The target is a bacterial SRPBCC family protein.

Target sequence: MRANTEHVTINVDHRHLFAFLADPGNLPKWAVGFCRAIRRDGDRWFVQTPQGEVAIRYLTNPNLGTIDFYISLGPGIEVAAFSRIMPNGNGSEYVFTQFQASSISDDVFEAQVRALKEELVVLRALMHAQAACPA

Starting minibinder sequence: MTENQYVAKAALKVARMGRAEDPAGAEAAIRDFLSGFSRDDIREMLAYAREQDQSDENVRFLIRIIERVLS

Backbone model:
């Protein structure tokens, strides 16, 4: 299965970054290429994407800094993305690995790769702006 | 693209996702999104937004919010 890994250095405390990323309600604030909207239905989360609605499940471990995303694309079709927040001095390093689901073309996956790169830039800008004590 | 231009592009996606169904909620989300940025950063975002297709109601919606933040 084709994979892509991106990383970003974010100069905020790793526990703060983890708390932000681990909350599914924050997904629209940074994952803007993927998440048009997110809604909760009971104990499940649903994301409106450019390609339609998908179910998403977070599996988090705050002690390890891991956030795993399990995304249902349709009946019998699930893809995972794996991420980890690590300390980097007083800041953070965030690593995110995505996989090409068998149901998507190379062109769609390449668009997802470009979107992830943009989303990590947005995440960094957002976190740094908050840390800079806005006027 | 600069970081501020990527942020403005992201804010436009927020407008596209929510303006039609919940304009007050979309505005609140955009204001929260902008709240950490300096006025100079936000002016750069305004310049980017004004370069987009202003026949798009979502582009105009974003411009109005940014103008109100800067007023």
């Amino acid at each position: 299965m084709r994979a892509n890994t991106e990383h970003v250095t974010i100069n905020v405390d790793h526990r703060h970054l983890f708390a932000f990323l681990a909350d599914p309600g924050n997904l629209p604030k940074w994952a803007v290429g993927f998440c048009r909207a997110i809604r909760r239905d009971g104990d499940r989360w649903f994301v409106q994407t450019p390609q339609g609605e998908v179910a998403i499940r977070y599996l988090t471990n705050p002690n390890l800094g891991t956030i795993d995303f399990y995304i249902s694309l349709g009946p019998g079709i699930e893809v995972a993305a794996f991420s980890r927040i690590m300390p980097n001095g007083n800041g953070s390093e965030y690593v995110f690995t995505q996989f090409q689901a068998s149901s998507i073309s190379d062109d769609v996956f390449e668009a997802q790769v470009r979107a992830l790169k943009e989303e990590l830039v947005v995440l960094r800008a957002l976190m740094h702006a908050q840390a800079a004590c806005p006027a | 693209m600069t970081e501020n231009q990527y942020v403005a592009k992201a804010a436009l996606k927020v407008a596209r996702m929510g303006r039609a169904e919940d304009p007050a909620g979309a505005e609140a989300a955009i204001r929260d999104f902008l709240s950490g940025f300096s006025r100079d950063d936000i002016r750069e975002m305004l310049a980017y937004a004004r370069e987009q297709d202003q026949s798009d109601e979502n582009v105009r919606f974003l411009i109005r919010i940014i103008e109100r933040v800067l007023s």

Nothing here comes from a binding experiment: every structure and every outcome is a computed prediction.

## E3H and Y6L

What happens when the binder's first helix takes both E3H and Y6L? The starting design, our first template, has no reliable placement on the target, so neither old residue has contacts to report. The pair is predicted to be harmful and is dropped. This design cannot be placed reliably either, and the blame cannot be pinned on one substitution.

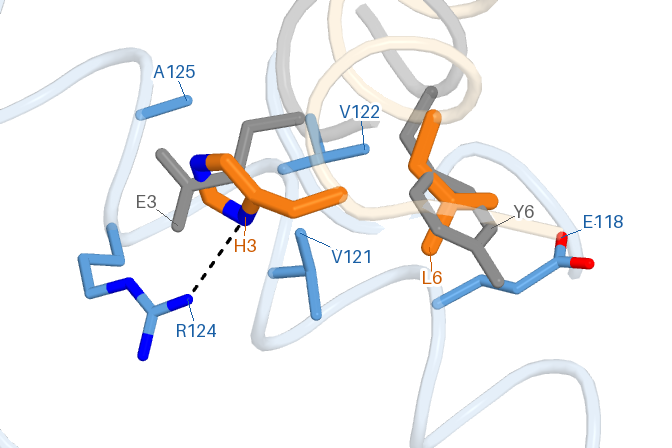
E3H and Y6L beside target E118, V121, V122, R124 and A125, with old side chains in gray, new ones in orange and target residues in blue. Throughout, dashed lines are the polar contacts of just the one model drawn; only those that persist from model to model count as bonds in the text.

## S38N

Does S38N, in the loop after the binder's second helix, make a difference? The serine's contacts are unknown. The design scores about level with the template, which stays. Trading one small polar residue for another leaves the binder's placement uncertain.

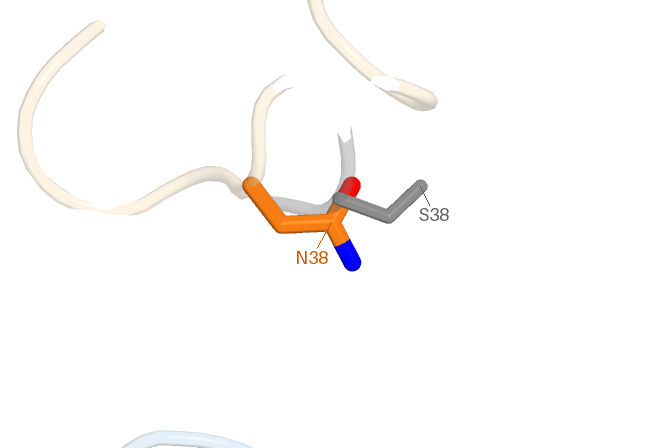
S38N, with no target residue near enough to be drawn.

## F33D

How does F33D fare in the second helix, where the phenylalanine has no assignable partners? It scores below the template and is set aside. No trustworthy complex emerges to explain why, though replacing a hydrophobic ring with a charge may remove useful packing.

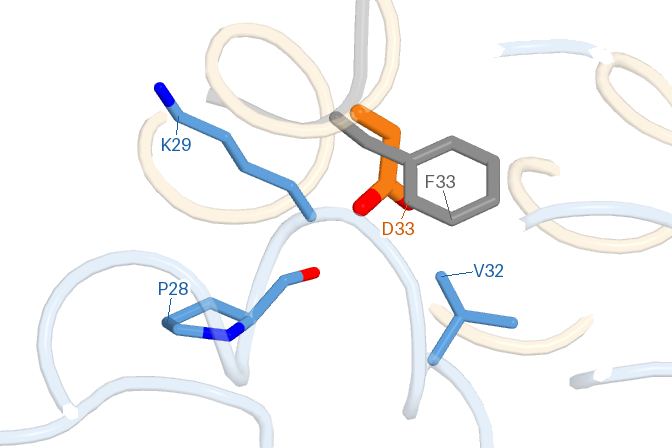
F33D near target P28, K29 and V32, with the old binder laid onto the new pose.

## F37N

What about F37N, which replaces a loop phenylalanine whose contacts are also unknown? The substitution is predicted to be harmful, so F37 stays. The binder still has no dependable position, and a need for a large nonpolar group here is only a guess.

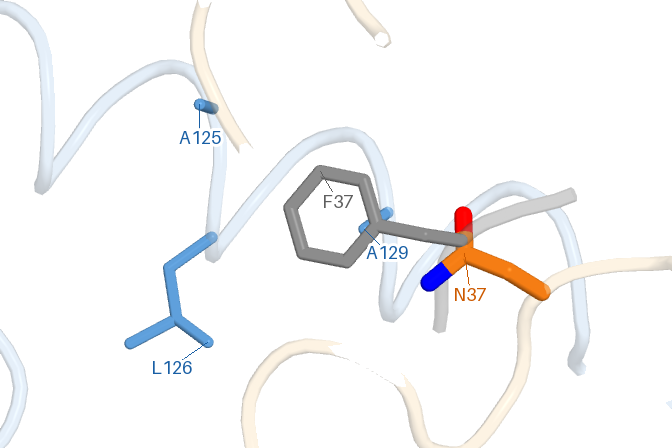
F37N beside target A125, L126 and A129.

## E3D and S35E

What comes of pairing E3D in the first helix with S35E in the second? Neither old residue has established contacts. The design scores above the template and replaces it, carrying both substitutions forward.

The binder now has a well-defined modelled position. Its D3 forms a salt bridge with target R124 and rests against V121 and A125 on the same target helix, while its E35 makes no consistent contact. It is tempting to credit the aspartate, but the glutamate could help indirectly by favoring a helix, and this design does not separate the two.

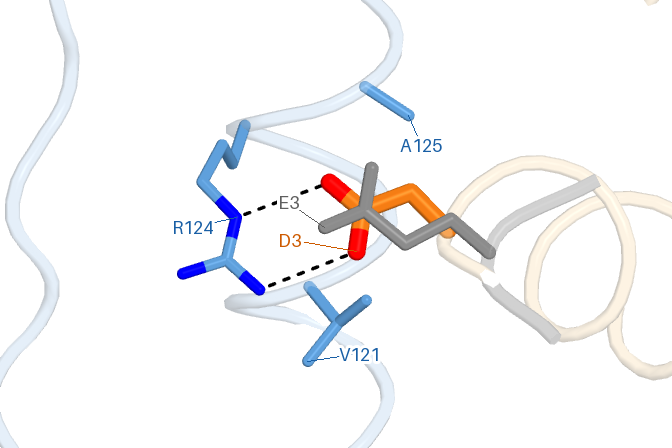
E3D beside target V121, R124 and A125.

## D3E and A29H

What if D3E restores the longer acid while A29H enlarges a residue in the second helix? In the template, D3 touches target V121, R124 and A125, and A29 has no regular partner. Together the substitutions are predicted to be harmless but bring no gain, and neither is kept.

Binder E3 retains the salt bridge to target R124 and the contact with A125. Binder H29 hydrogen-bonds to the backbone of target P28 and C35 and lies against V32 and R36. Along the first helix, some contacts appear and others vanish, including that of binder Y6 with target E118. Either acid seems able to pair with the arginine, and gains and losses may cancel.

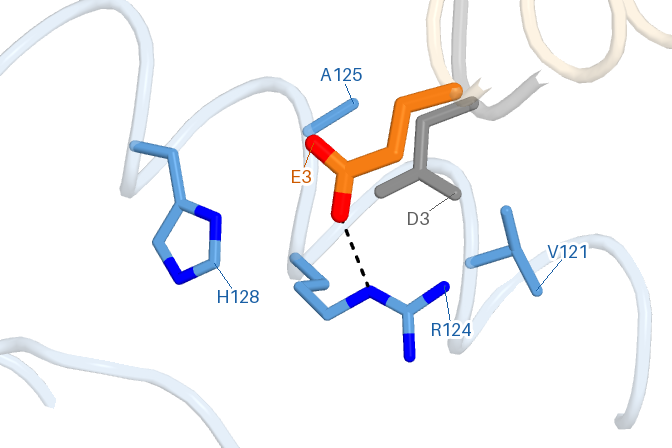
D3E beside target V121, R124, A125 and H128.

## G36Y

How does the end of the binder's second helix respond to G36Y? The glycine only grazes target L126, A129 and Q130. The substitution is predicted to be helpful and joins the template. Y36 lies against target A129 and Q130, probably covering surface that glycine, with no side chain, leaves open.

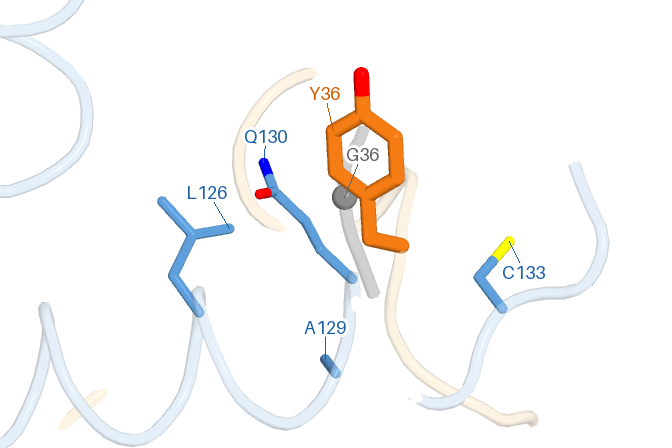
G36Y beside target L126, A129, Q130 and C133.

## F33I

What does F33I do to a position whose ring rests on target K29 and V32? This design scores far above the template and takes its place.

I33 itself touches only target K29, but binder V14 now reaches target V32, and binder Y36 reaches target F20. A smaller hydrophobic residue may let both helices settle more closely onto the target. Since aspartate here scores below the starting design, the lesson seems to be to trim the bulk while staying nonpolar.

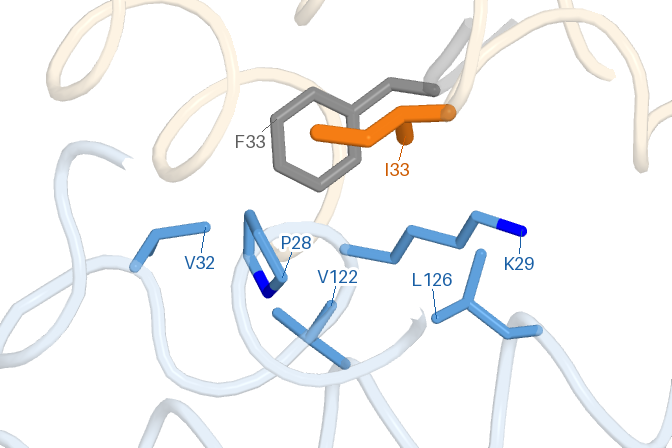
F33I among target P28, K29, V32, V122 and L126.

## Y36M

How does a flexible chain compare with a ring in Y36M? The template's tyrosine contacts target F20, K29, L126 and Q130, and hydrogen-bonds to K29. The substitution is predicted to be very harmful, and Y36 stays.

Methionine touches the same residues but lacks the hydrogen bond. That bond and the rigid, flat ring are the likely difference, a reminder that having the same neighbors does not mean fitting equally well.

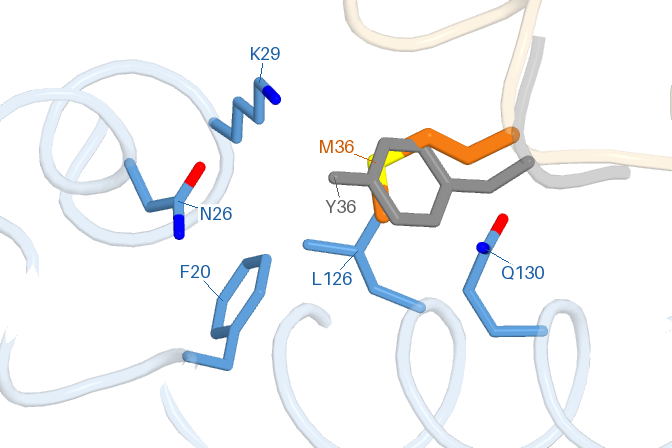
Y36M among target F20, N26, K29, L126 and Q130.

## D3V

What is the effect of D3V, given that the aspartate touches target V121 and pairs with target R124? The design scores far below the template and is discarded. It can no longer be placed with confidence. Valine cannot form a salt bridge, so the result suggests that an acid helps anchor this end of the binder.

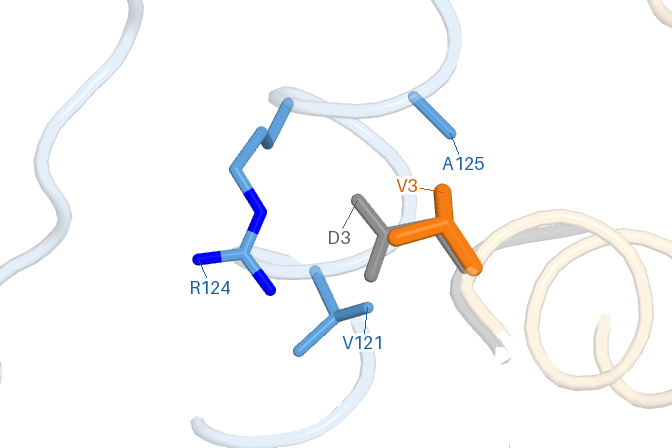
D3V near target V121, R124 and A125, with the variant laid onto the earlier design's pose.

## F37A

What follows from F37A, now that the binder's phenylalanine sits on target A125, L126 and A129? Removing the ring is predicted to be very harmful, and the template is unchanged. The binder loses its defined position. The target's two alanines and leucine offer a shallow nonpolar patch, which a lone methyl group is probably too small to cover.

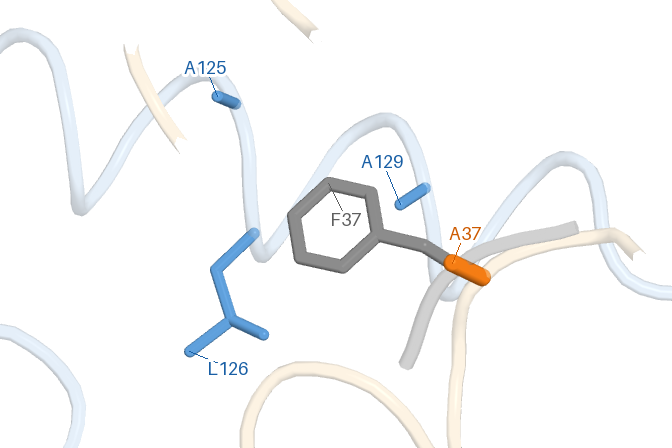
F37A beside target A125, L126 and A129.

## F37R

And F37R, which offers a long, charged side chain in place of the ring on target A125, L126 and A129? It scores far below the template and is not kept. Again there is no reliable complex to inspect. Arginine has plenty of size, but these target side chains offer its charge no partner, so burying it would likely be costly.

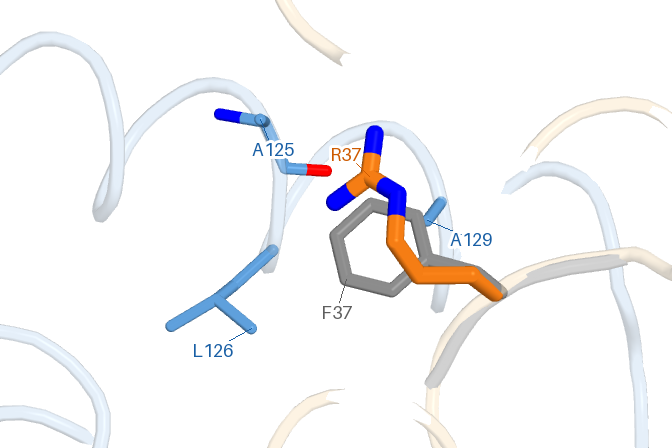
F37R near target A125, L126 and A129, with the variant laid onto the earlier design's pose.

## F37V

How does F37V do, putting a branched hydrophobic residue where the ring covers that same patch? The substitution is predicted to be strongly harmful, so F37 remains. The binder adopts a different pose, in which V37 merely brushes target E118. Being nonpolar is apparently not enough without the ring's reach.

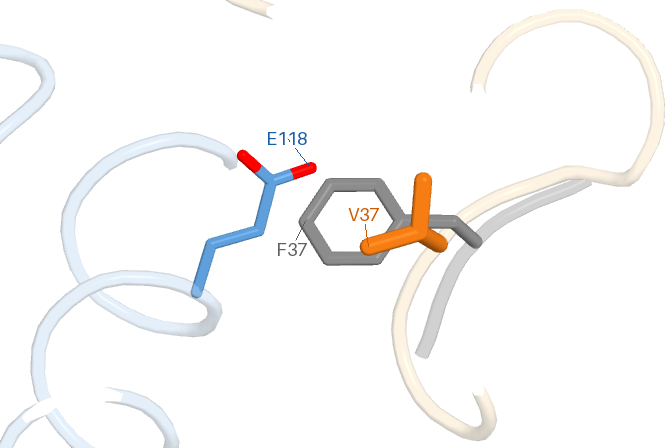
F37V near target E118, with the old binder laid onto the new pose.

## A29Q

What does A29Q change, at a binder position with no lasting target contact? The design scores above the template, and Q29 is carried forward.

The glutamine hydrogen-bonds to the backbone of target P28 and C35 and leans on P28 and R36. Meanwhile, target V32 gains a contact with binder M17 and loses one with binder A10. A longer polar side chain plausibly helps by reaching backbone groups that alanine cannot. Histidine makes similar bonds without a net gain, but it comes with D3E and in an earlier template, so the two are not directly comparable.

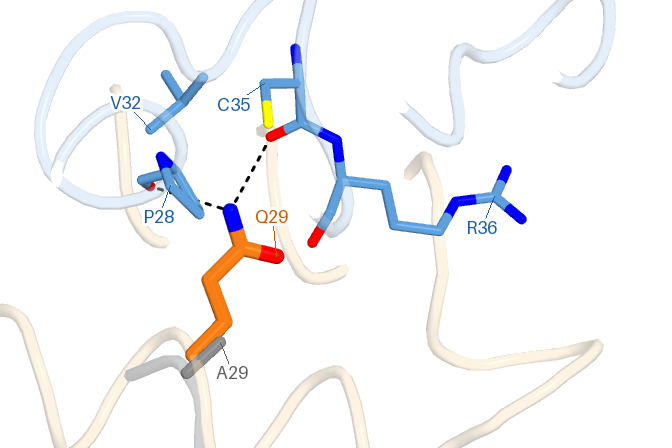
A29Q beside target P28, V32, C35 and R36.

## M17W

What does extra bulk from M17W do in the first helix? The methionine lies against target V32, G33 and P50, and its backbone hydrogen-bonds to target R36. Tryptophan is predicted to be harmless, though no better, and the template keeps M17.

W17 touches all of those residues, without the hydrogen bond. Binder V7 and A10 pick up contacts with target V122 and V32, respectively, and a hydrogen bond from binder Q29 shifts from the backbone of target C35 to that of R36. However, binder K13 leaves target V32, and binder E21 loses its salt bridge to target R36. The rearrangement looks like an even trade.

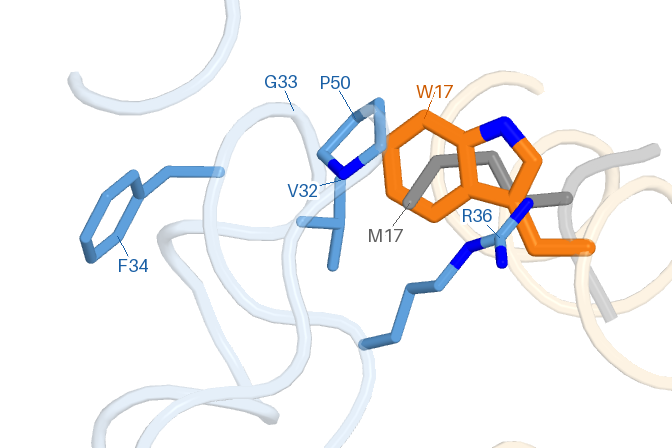
M17W among target V32, G33, F34, R36 and P50.

## K9R

Does the choice of positive residue matter in K9R? The binder's lysine both rests against target E118 and forms a salt bridge with it. The design scores about the same as the template, so K9 stays. Arginine keeps the salt bridge without the packing, which suggests that charge matters more here than shape.

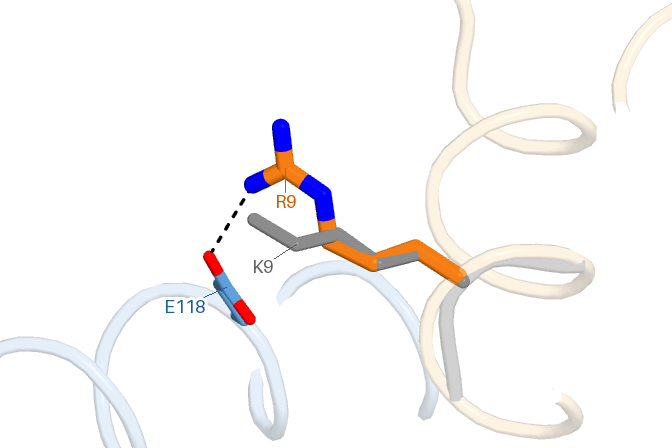
K9R beside target E118.

## F37Y

What does one added hydroxyl do in F37Y, on the ring that covers target A125, L126 and A129? The design scores far below the template and is not adopted.

The local contacts do not explain this: Y37 keeps the same partners and even adds a hydrogen bond to the backbone of target L126. Nearby, though, binder I33 loses target K29 and binder Y36 loses target F20. Making room for the hydroxyl may nudge those neighbors out of place.

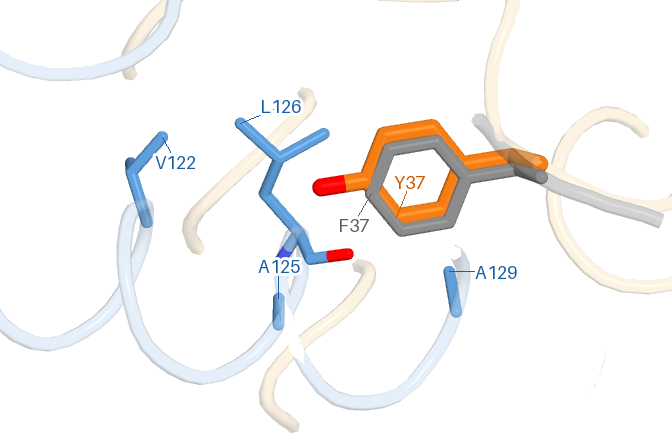
F37Y beside target V122, A125, L126 and A129.

## The best design and what the target wants

The best design is the template that results from A29Q. It carries E3D, A29Q, F33I, S35E and G36Y, scores far above the start, and has a confidently predicted interface.

Its sequence: MTDNQYVAKAALKVARMGRAEDPAGAEAQIRDILEYFSRDDIREMLAYAREQDQSDENVRFLIRIIERVLS

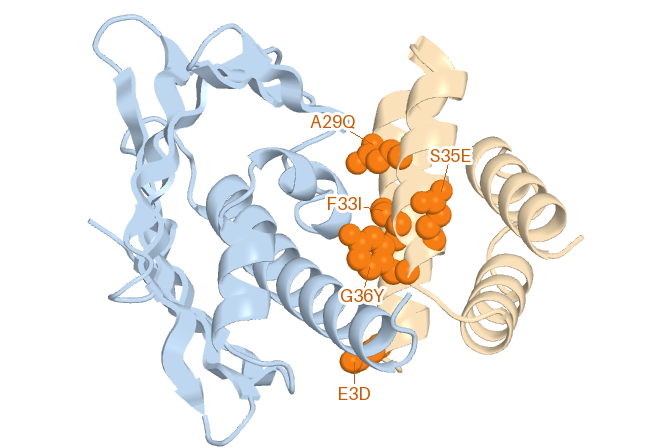
The whole final complex, with the target in pale blue, the binder in pale orange and the side chains that differ from the start as orange spheres.

The predictions favor two adjacent aromatic residues on the binder. Phenylalanine at 37 covers target A125, L126 and A129, and outscores every replacement tried. Tyrosine at 36 meets target F20, K29, L126 and Q130, with a hydrogen bond to K29. Beside them, position 33 does best with isoleucine, a more compact hydrophobic residue than the original phenylalanine.

Around this core, the predictions favor matched polar groups: an acid at binder position 3 for target R124, glutamine at 29 for the backbone of target P28 and C35, and lysine or arginine at 9 for target E118. Position 17 accepts methionine or tryptophan against the target's loops. In the modelled complex, binder Y6 also rests on target E118 and V121, binder V14 on target V32, and binder K13 and E21 form salt bridges with target E118 and R36, respectively, although none of these is tested alone.

The predictions argue against valine at binder position 3, aspartate at 33, glycine or methionine at 36, and a smaller, charged or more polar residue at 37, even one as similar as tyrosine.